# Editing a nanobody against a VbhA antitoxin domain

An arginine on one of the target's helices meets two kinds of chemistry in the starting nanobody: acidic side chains pair with its charge, and a leucine rests against it. The target is an antitoxin VbhA domain-containing protein from Mesorhizobium, possibly just one domain of it.

Target sequence: MMGKQLQQRYMRVTDEKSSFLRDVCKTLRREYGYPAGSEQAMGIANEILALFESGLTDEESLLDAYRRGKV

Starting nanobody: QVQLVESGGGLVQAGDSLRLSCAASGRSFSLVDMGWFRQALGKEREFVAVISASGGSTYYTDSVKGRFTISRDNAKNTVYLQMNSLKPEDTAVYYCAREDLYETDDDDIASHYAYWGQGTQVTVSS

Here is the predicted structure of the unmutated complex.
């Protein structure tokens, strides 16, 4: 993991909910082949937050809803 | 439309205190981590502090530990930085930043933050 000194310096303080949502976003980013830090990765984050606030609170529902909205 | 607006900066003397505020707009404030960064003239922007979405966890850069306190009020969509025992080396523009569920491979810690405020100037005279 070359370059991961940033992760030791960058402390992402977490709680269970935000950690779960980050994992969902990572799954989708990798599935669609988007680079980390890309505009497309940010787009996933924004969409997942909106879906979560709309009431989809489990991984399968979030993934399915995102995939269904992708055109 | 996430917008972050810092306030509370100013000119103070060494040993003084200041409290910075960051008013956040947009959805999902309580689901994301918030941070403070600063940039002194001619220097790279540096990490100052981060607070978890719930407010239950915090982390500080070594140079401010024991002097600065980050806090948040999720009912008011606001993040604070209480700065005590200020030193001239704390002089900088202070930025509020929002981490928003994405990752980056960039080594720069600031690149992990999606949204930034305009900054507020803090100047500490000796």
């Amino acid at each position: 993991m070359m370059g991961k000194q940033l992760q030791q310096r960058y402390m992402r303080v977490t709680d269970e909910k935000s950690s779960f949502l980050r994992d969902v976003c990572k799954t989708l980013r990798r599935e669609y082949g988007y680079p980390a830090g890309s505009e497309q990765a940010m787009g996933i984050a924004n969409e997942i937050l909106a879906l979560f606030e709309s009431g989809l609170t489990d991984e399968e529902s979030l993934l399915d809803a995102y995939r269904r909205g992708k055109v | 439309q996430v917008q972050l607006v810092e306030s509370g900066g100013g000119l103070v003397q060494a040993g003084d205190s200041l409290r910075l505020s960051c008013a956040a707009s947009g959805r999902s404030f309580s689901l994301v981590d918030m941070g403070w960064f600063r940039q002194a003239l001619g220097k790279e922007r540096e990490f100052v502090a981060v607070i978890s979405a719930s407010g239950g966890s915090t982390y500080y850069t070594d140079s401010v530990k024991g002097r600065f306190t980050i806090s948040r009020d999720n009912a008011k969509n606001t993040v604070y930085l209480q700065m005590n025992s200020l030193k001239p080396e704390d002089t900088a523009v202070y930025y509020c930043a929002r981490e928003d569920l994405y990752e980056t491979d960039d080594d720069d810690i600031a690149s992990h933050y999606a949204y930034w405020g305009q900054g507020t100037q803090v100047t500490v005279s000796s």

All structures and binding changes here are computational predictions, not measurements. Numbering runs sequentially along each chain, not by an antibody scheme. Edits are always to the binder, and each design is compared with its parent, the best design so far.

## Design 1

The edits are Leu31 to Ile, Asp33 to Leu and Tyr115 to Glu. Leu31 lies against a patch including target Leu21, Leu49 and Phe52, Asp33 pairs with target Arg22, and Tyr115 hydrogen-bonds to target Asn46. For binding, the combination is predicted to be harmful. No reliable pose emerges, though removing the charge that faces Arg22 is one plausible cost.

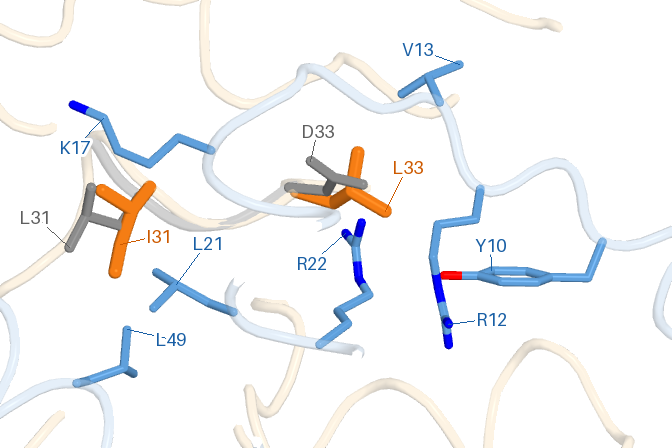
Leu31 to Ile and Asp33 to Leu, overlaid on the parent's pose, with old side chains gray, new ones orange and target residues, including Leu21, Arg22 and Leu49, blue. The close-ups each come from a single predicted structure, whose polar contacts are dashed; the text follows the consensus of the predictions, so the two can differ.

## Design 2

Ser54 to Tyr accompanies Leu101 to Phe. The Ser54 backbone bonds to target Asp15, while Leu101 nestles among target Leu21, Arg22, Cys25 and Leu49. Affinity is estimated to be lower than the parent's. The placement is uncertain, so crowding by either ring is only a guess.

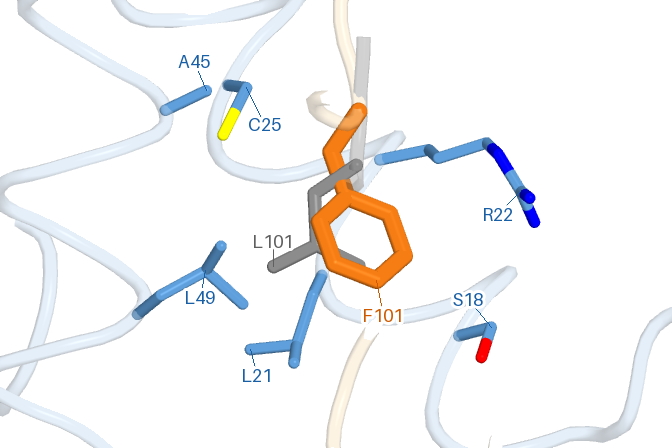
Leu101 to Phe, near target Leu21, Cys25 and Leu49.

## Design 3

This design combines Leu31 to Gly, Glu99 to Ile and Glu103 to Asp. Leu31 covers the hydrophobic patch, and the glutamates pair with target Arg22 and Arg29 respectively. Computationally, it binds less well than the parent. Without a dependable pose, lost packing and disturbed charge pairing both remain possible causes.

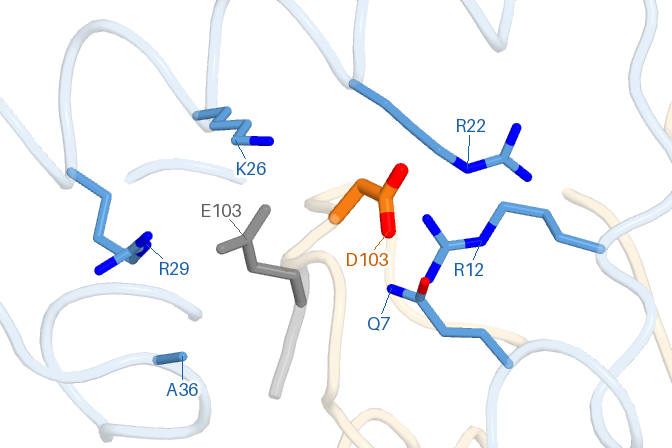
Glu103 to Asp, overlaid on the parent's pose near target Lys26 and Arg29.

## Design 4

Asp107 to Ser changes a CDR3 residue that only grazes target Arg9. For binding, the edit is predicted to be inconsequential, and it is not kept. The serine just reaches target Gln7, suggesting that this position is peripheral in this parent.

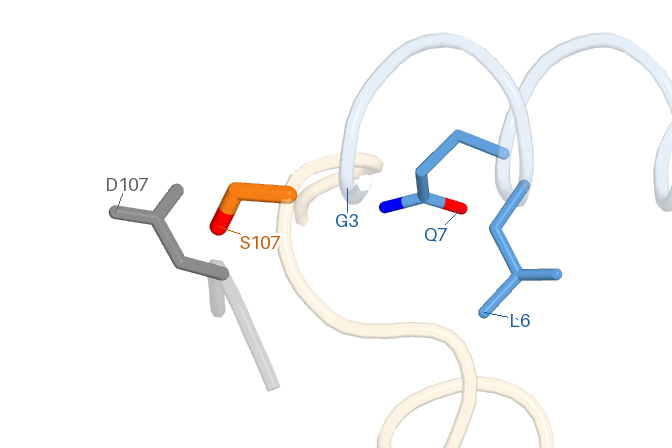
Asp107 to Ser, near target Leu6 and Gln7.

## Design 5

Asp33 to Pro and Leu101 to Gln alter a salt-bridge partner and a packing partner of target Arg22. Estimated affinity falls below the parent's. The pose is unresolved, but proline could distort CDR1, and a polar amide may suit the leucine's oily surroundings poorly.

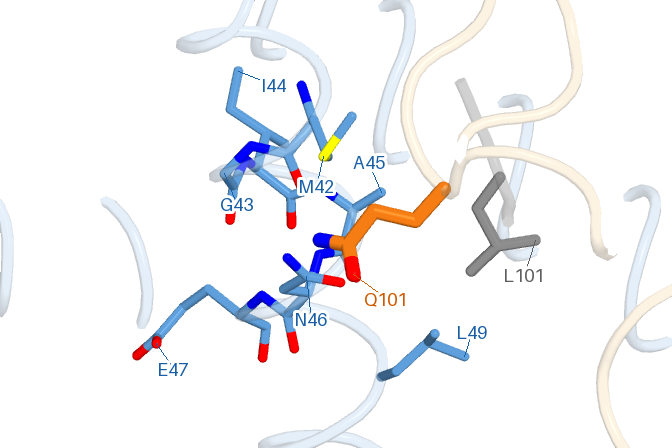
Leu101 to Gln, overlaid on the parent's pose, with target Ala45, Asn46 and Leu49.

## Design 6

Ser57 to Trp comes with Glu99 to Ile. Ser57 rests on target Val13, and Glu99 pairs with target Arg22. In the model, binding compares unfavorably with the parent's. There is no trustworthy pose to distinguish the effect of added bulk from that of lost charge.

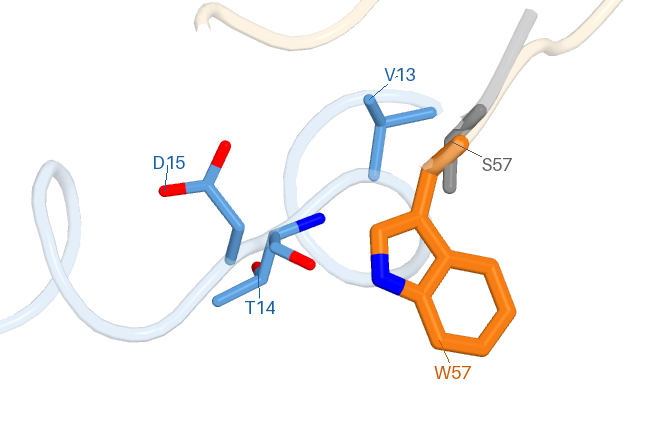
Ser57 to Trp, beside target Val13, Thr14 and Asp15.

## Design 7

Ser52 to Gly removes a CDR2 side chain that skims target Val13 and Thr14. The edit is predicted to benefit binding, and this design becomes the parent. Glycine itself makes little contact, but binder Asp33 gains a hydrogen bond to target Ser18, despite nearing the like-charged Asp15, and binder Phe47 meets target Met11. Extra room or backbone freedom probably lets the target loop settle differently.

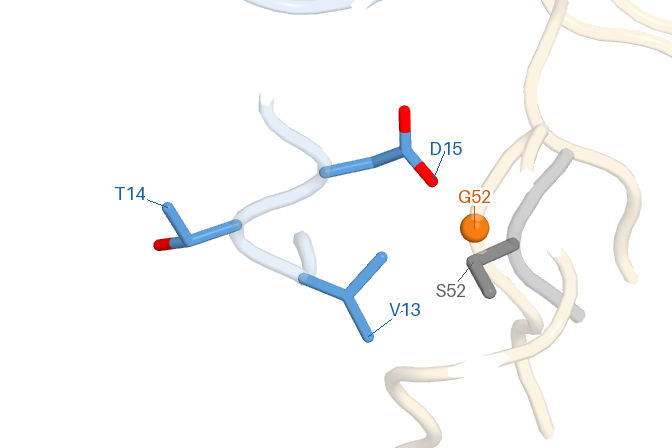
Ser52 to Gly, beside target Val13, Thr14 and Asp15.

## Design 8

The edits are Ser57 to Pro and Asp106 to Glu. Ser57 touches target Val13 and bonds to the Thr14 backbone, while Asp106 has no lasting partner. Affinity is estimated to be close to that of the parent, which stays. Proline lies against target Val13 and Asp15, perhaps offsetting the lost hydrogen bond, and Glu106 remains unengaged.

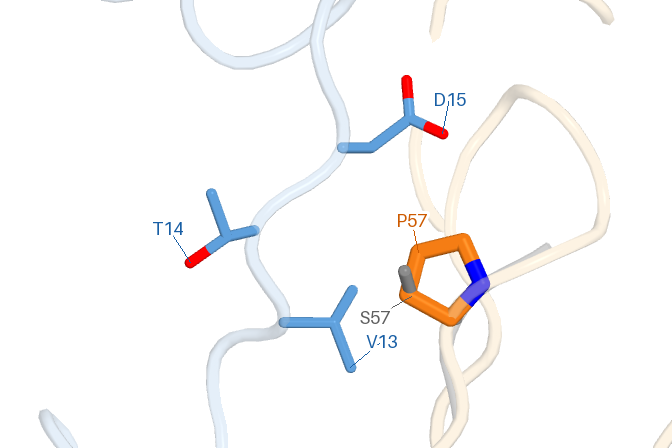
Ser57 to Pro, with target Val13, Thr14 and Asp15.

## Design 9

Ser57 to Arg, Leu101 to Phe and Glu103 to Asp come together. The old residues contact, respectively, target Val13 and Thr14, the surface around Leu21, and Lys26. Computed binding is weaker than the parent's. Yet Arg57 bonds to the target Arg12 backbone, Phe101 occupies much the same site, and Asp103 pairs with target Arg29 and Arg30. These reasonable contacts do not explain the decline.

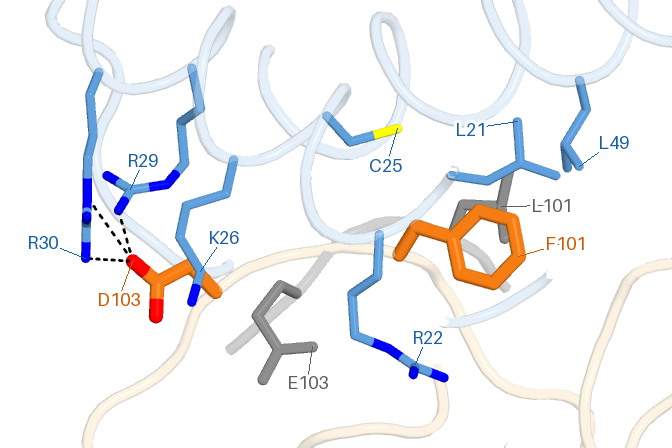
Leu101 to Phe and Glu103 to Asp, with target Leu21, Cys25, Arg29 and Arg30.

## Design 10

Asp100 to Leu and Ile109 to Pro both fall in CDR3. Asp100 brushes target Ala45 and Leu49, and Ile109 sits on target Met11. The predicted effect on binding is beneficial, and both edits carry forward. Leu100 packs against target Met42 and Ala45, while Pro109 keeps the Met11 contact. Leucine plausibly suits this nonpolar surface better than a carboxylate does, and proline may steady the loop, but this design cannot separate them.

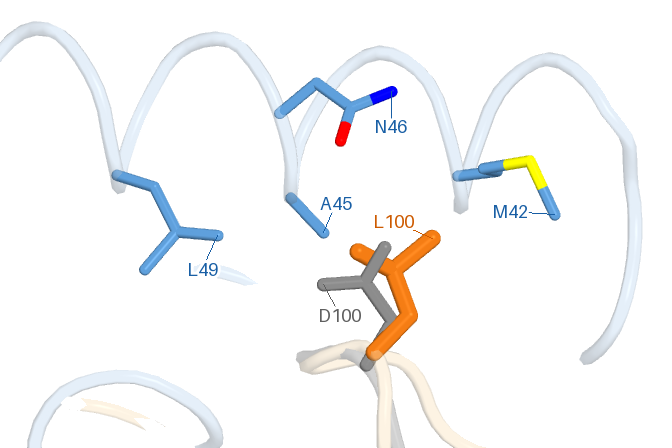
Asp100 to Leu, facing target Met42, Ala45 and Leu49.

## Design 11

The edits are Leu31 to Tyr, Ala53 to Tyr and Glu103 to Tyr. Leu31 covers the hydrophobic patch, the Ala53 backbone bonds to target Asp15, and Glu103 pairs with target Lys26 and Arg29. Estimated affinity is far below the parent's. The binder shifts: Tyr31 reaches target Phe20, Tyr53 presses on target Lys17 through Ser19, and Tyr103 merely touches target Gly37. Added bulk and lost salt bridges may both contribute.

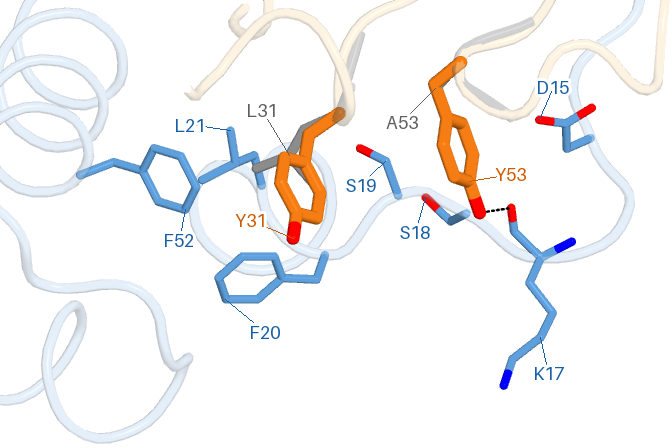
Leu31 to Tyr and Ala53 to Tyr near target Asp15, Ser19 and Phe20, with the parent overlaid on the new pose.

## Design 12

Ser57 to Gln joins Ala114 to Trp. Ser57 contacts target Val13 and Thr14, while Ala114 scarcely reaches target Met42. Computationally, the design binds less favorably than the parent. Gln57 lacks the serine's hydrogen bond, Trp114 engages target Leu6 and Tyr10, and the pose moves, parting binder Leu100 from Met42. The new contacts seem to come at the expense of established ones.

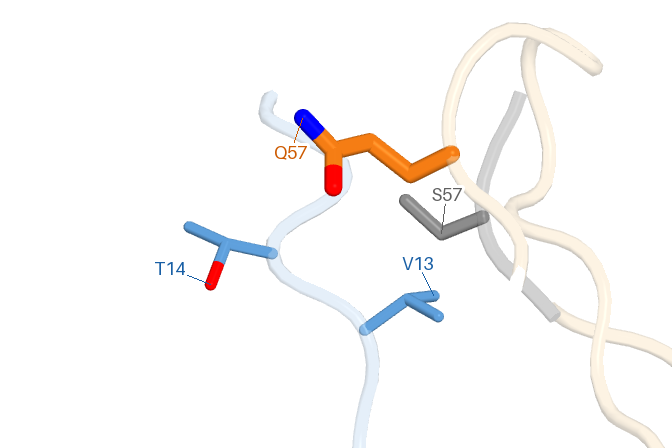
Ser57 to Gln, beside target Val13 and Thr14.

## Design 13

Asp33 to Tyr is paired with Thr58 to His. Asp33 bonds to target Ser18 and Arg22, and Thr58 lightly touches target Val13. The pair is predicted to be very harmful to binding. Tyr33 leans on target Thr14 and Arg22 in a displaced pose, while His58 stays marginal. The ring replacing polar bonds is the likelier cause, though it is not tested alone.

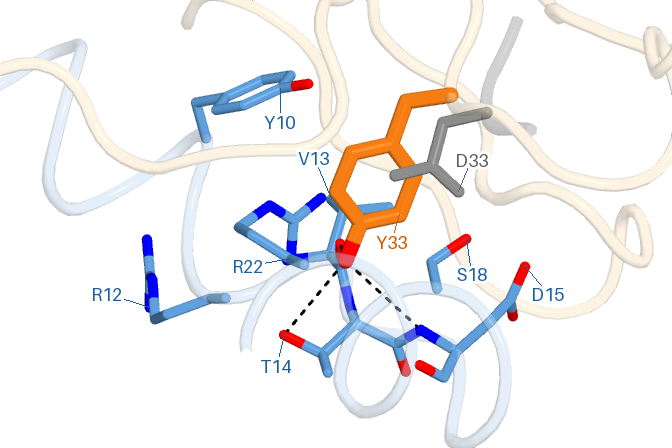
Asp33 to Tyr, among target Thr14, Ser18 and Arg22.

## Design 14

This design carries Val32 to Phe, Asp33 to Asn and Asp108 to Tyr. Val32 touches target Leu49, Asp33 bonds to target Ser18 and Arg22 but sits near Asp15, and Asp108 has no stable contact. Affinity is estimated to be higher than the parent's, making this the new parent.

Phe32 stays on Leu49, and Tyr108 packs and hydrogen-bonds with target Lys4. Asn33 gives up the salt bridge, keeps Ser18 and adds a bond to the target Val13 backbone. A neutral amide can donate hydrogen bonds and should avoid repulsion from Asp15, although any of the three edits may supply the gain.

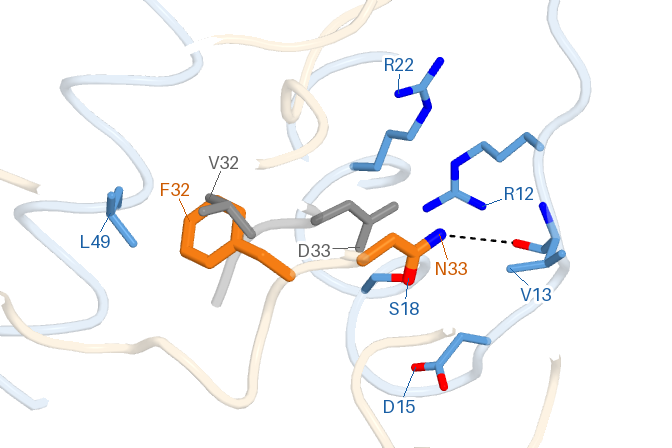
Asp33 to Asn and Val32 to Phe, with target Val13, Asp15, Ser18 and Leu49.

## Design 15

Ala53 to His enlarges a residue that rests on target Ser18 and bonds through its backbone to target Asp15. Modelled binding is far weaker than the parent's. Histidine adds bonds to the backbone of target Lys17 and Ser19, but binder Asn33 loses Ser18, and binder Glu99 and Leu100 lose their bonds to target Arg12 and Arg22. The ring apparently disrupts a fit that a methyl group allows.

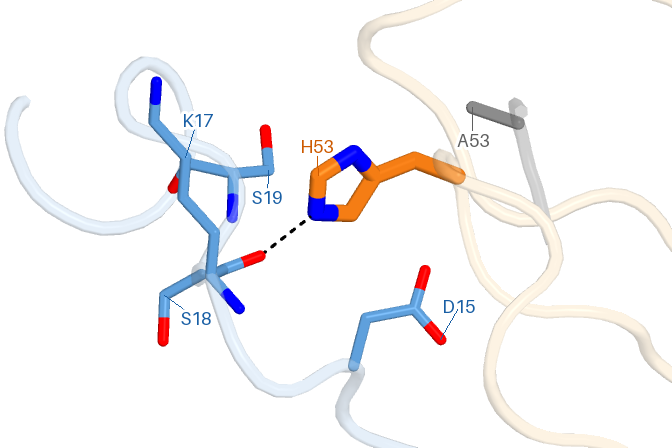
Ala53 to His, beside target Asp15, Lys17, Ser18 and Ser19.

## Design 16

Pro109 to Ile restores the starting residue where proline now lies along target Gln8, Arg9 and Tyr10. For binding, the reversal is predicted to be harmful. Isoleucine retains Gln8 and Tyr10 and adds a backbone bond to Gln8, but loses Arg9. This isolates a contribution from proline, possibly through its shape or its restraint of CDR3.

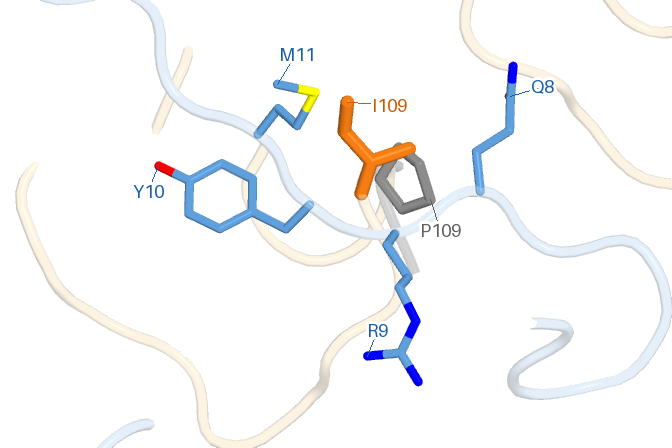
Pro109 to Ile, along target Gln8, Arg9 and Tyr10.

## Design 17

The edits are Glu103 to Asp, Pro109 to Ile and His112 to Phe. Glu103 pairs with target Lys26 and Arg29, while Pro109 and His112 both touch target Tyr10. Estimated affinity is much lower than the parent's. Asp103 loses Lys26, Ile109 keeps only Tyr10, and Phe112 moves to target Arg12. The drop exceeds that for Ile109 alone, suggesting an added cost from one or both of the other edits.

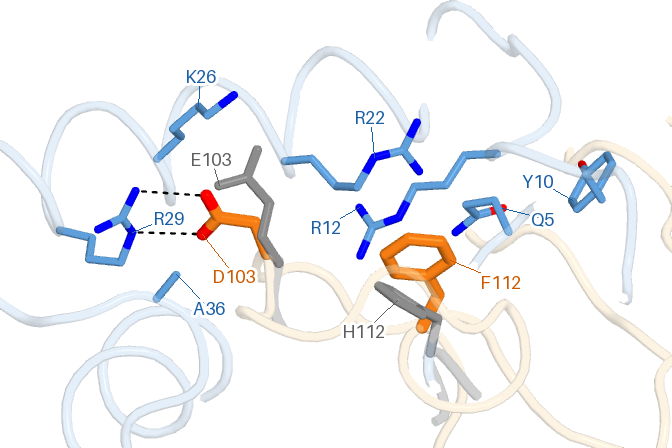
Glu103 to Asp and His112 to Phe, with target Tyr10, Arg12, Lys26 and Arg29.

## Design 18

Gly52 to Lys adds a side chain where glycine has only faint contact with target Val13 and Asp15. Computationally, the design binds much less well than the parent. Lysine bonds to the backbone of target Thr14 and Lys17, but the pose changes and binder Asn33 loses its hydrogen bonds. Together with glycine's advantage over serine, this suggests that the position needs free space.

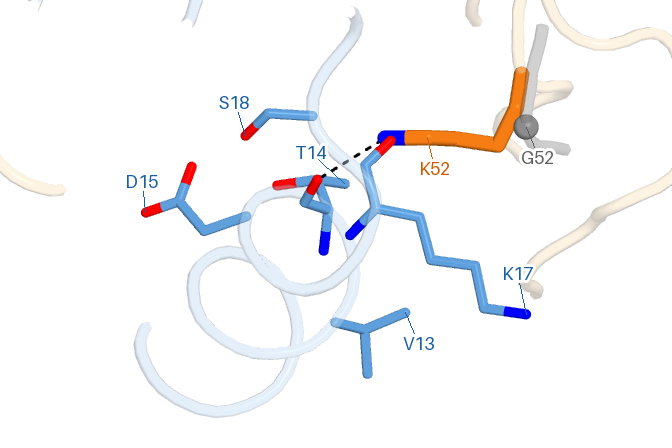
Gly52 to Lys, near target Thr14, Asp15 and Lys17.

## Design 19

Asn33 to Asp accompanies Glu103 to Asp. Asn33 bonds to target Val13 and Ser18, and Glu103 bridges target Lys26 and Arg29. The edits are predicted to harm binding. Asp33 regains target Arg22 but loses Val13 and again sits near Asp15, while Asp103 keeps Arg29 without Lys26. Charge repulsion and shorter reach are both plausible costs.

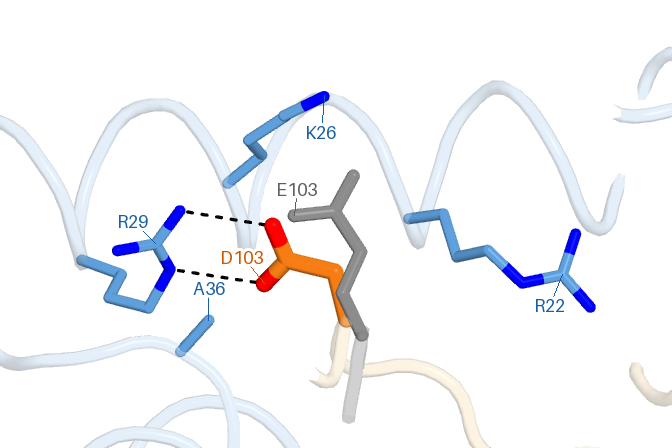
Glu103 to Asp, near target Lys26 and Arg29.

## The best design

Design 14 is the best overall, with predicted binding far better than the start's and a confidently modelled interface. It carries Val32 to Phe, Asp33 to Asn, Ser52 to Gly, Asp100 to Leu, Asp108 to Tyr and Ile109 to Pro.

Final sequence: QVQLVESGGGLVQAGDSLRLSCAASGRSFSLFNMGWFRQALGKEREFVAVIGASGGSTYYTDSVKGRFTISRDNAKNTVYLQMNSLKPEDTAVYYCARELLYETDDDYPASHYAYWGQGTQVTVSS

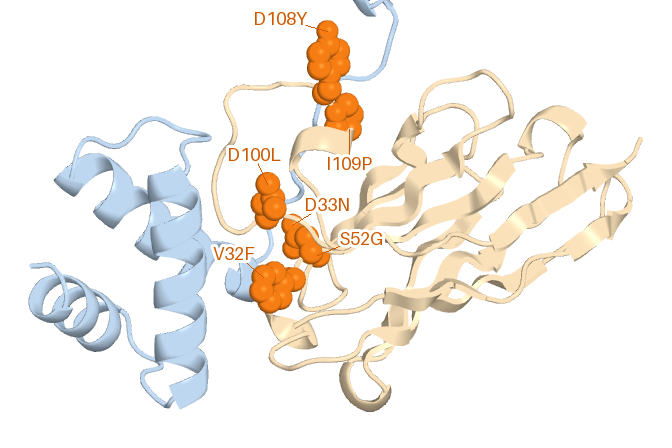
The final complex, with the target pale blue, the binder pale orange and side chains that differ from the start as orange spheres.

## What this target wants

Against the target's helices, the predictions favor hydrophobic side chains: binder Leu31 on Phe52, Phe32 on Leu49, Leu101 on Leu21, and Tyr102 on Ala41, Met42 and Ala45. Beside them, binder Glu103 spans target Lys26 and Arg29. Every design replacing this glutamate fares worse, though always with other edits present.

Along target Val13 to Ser18, the predictions favor small residues, with single edits supporting binder Gly52 and Ala53. A compact, neutral hydrogen-bonding residue appears to suit binder position 33. Toward the target's N terminus, they favor binder Pro109 against Gln8 to Tyr10, with Tyr108 reaching Lys4. Support for binder Phe32, Asn33, Leu100 and Tyr108 comes only from combined edits.

The predictions argue against bulk at binder positions 52 and 53 and, less directly, against a ring at 33 or a shorter acid at 103. They favor preserving the close fit around the target loop over adding hydrogen bonds that disturb it.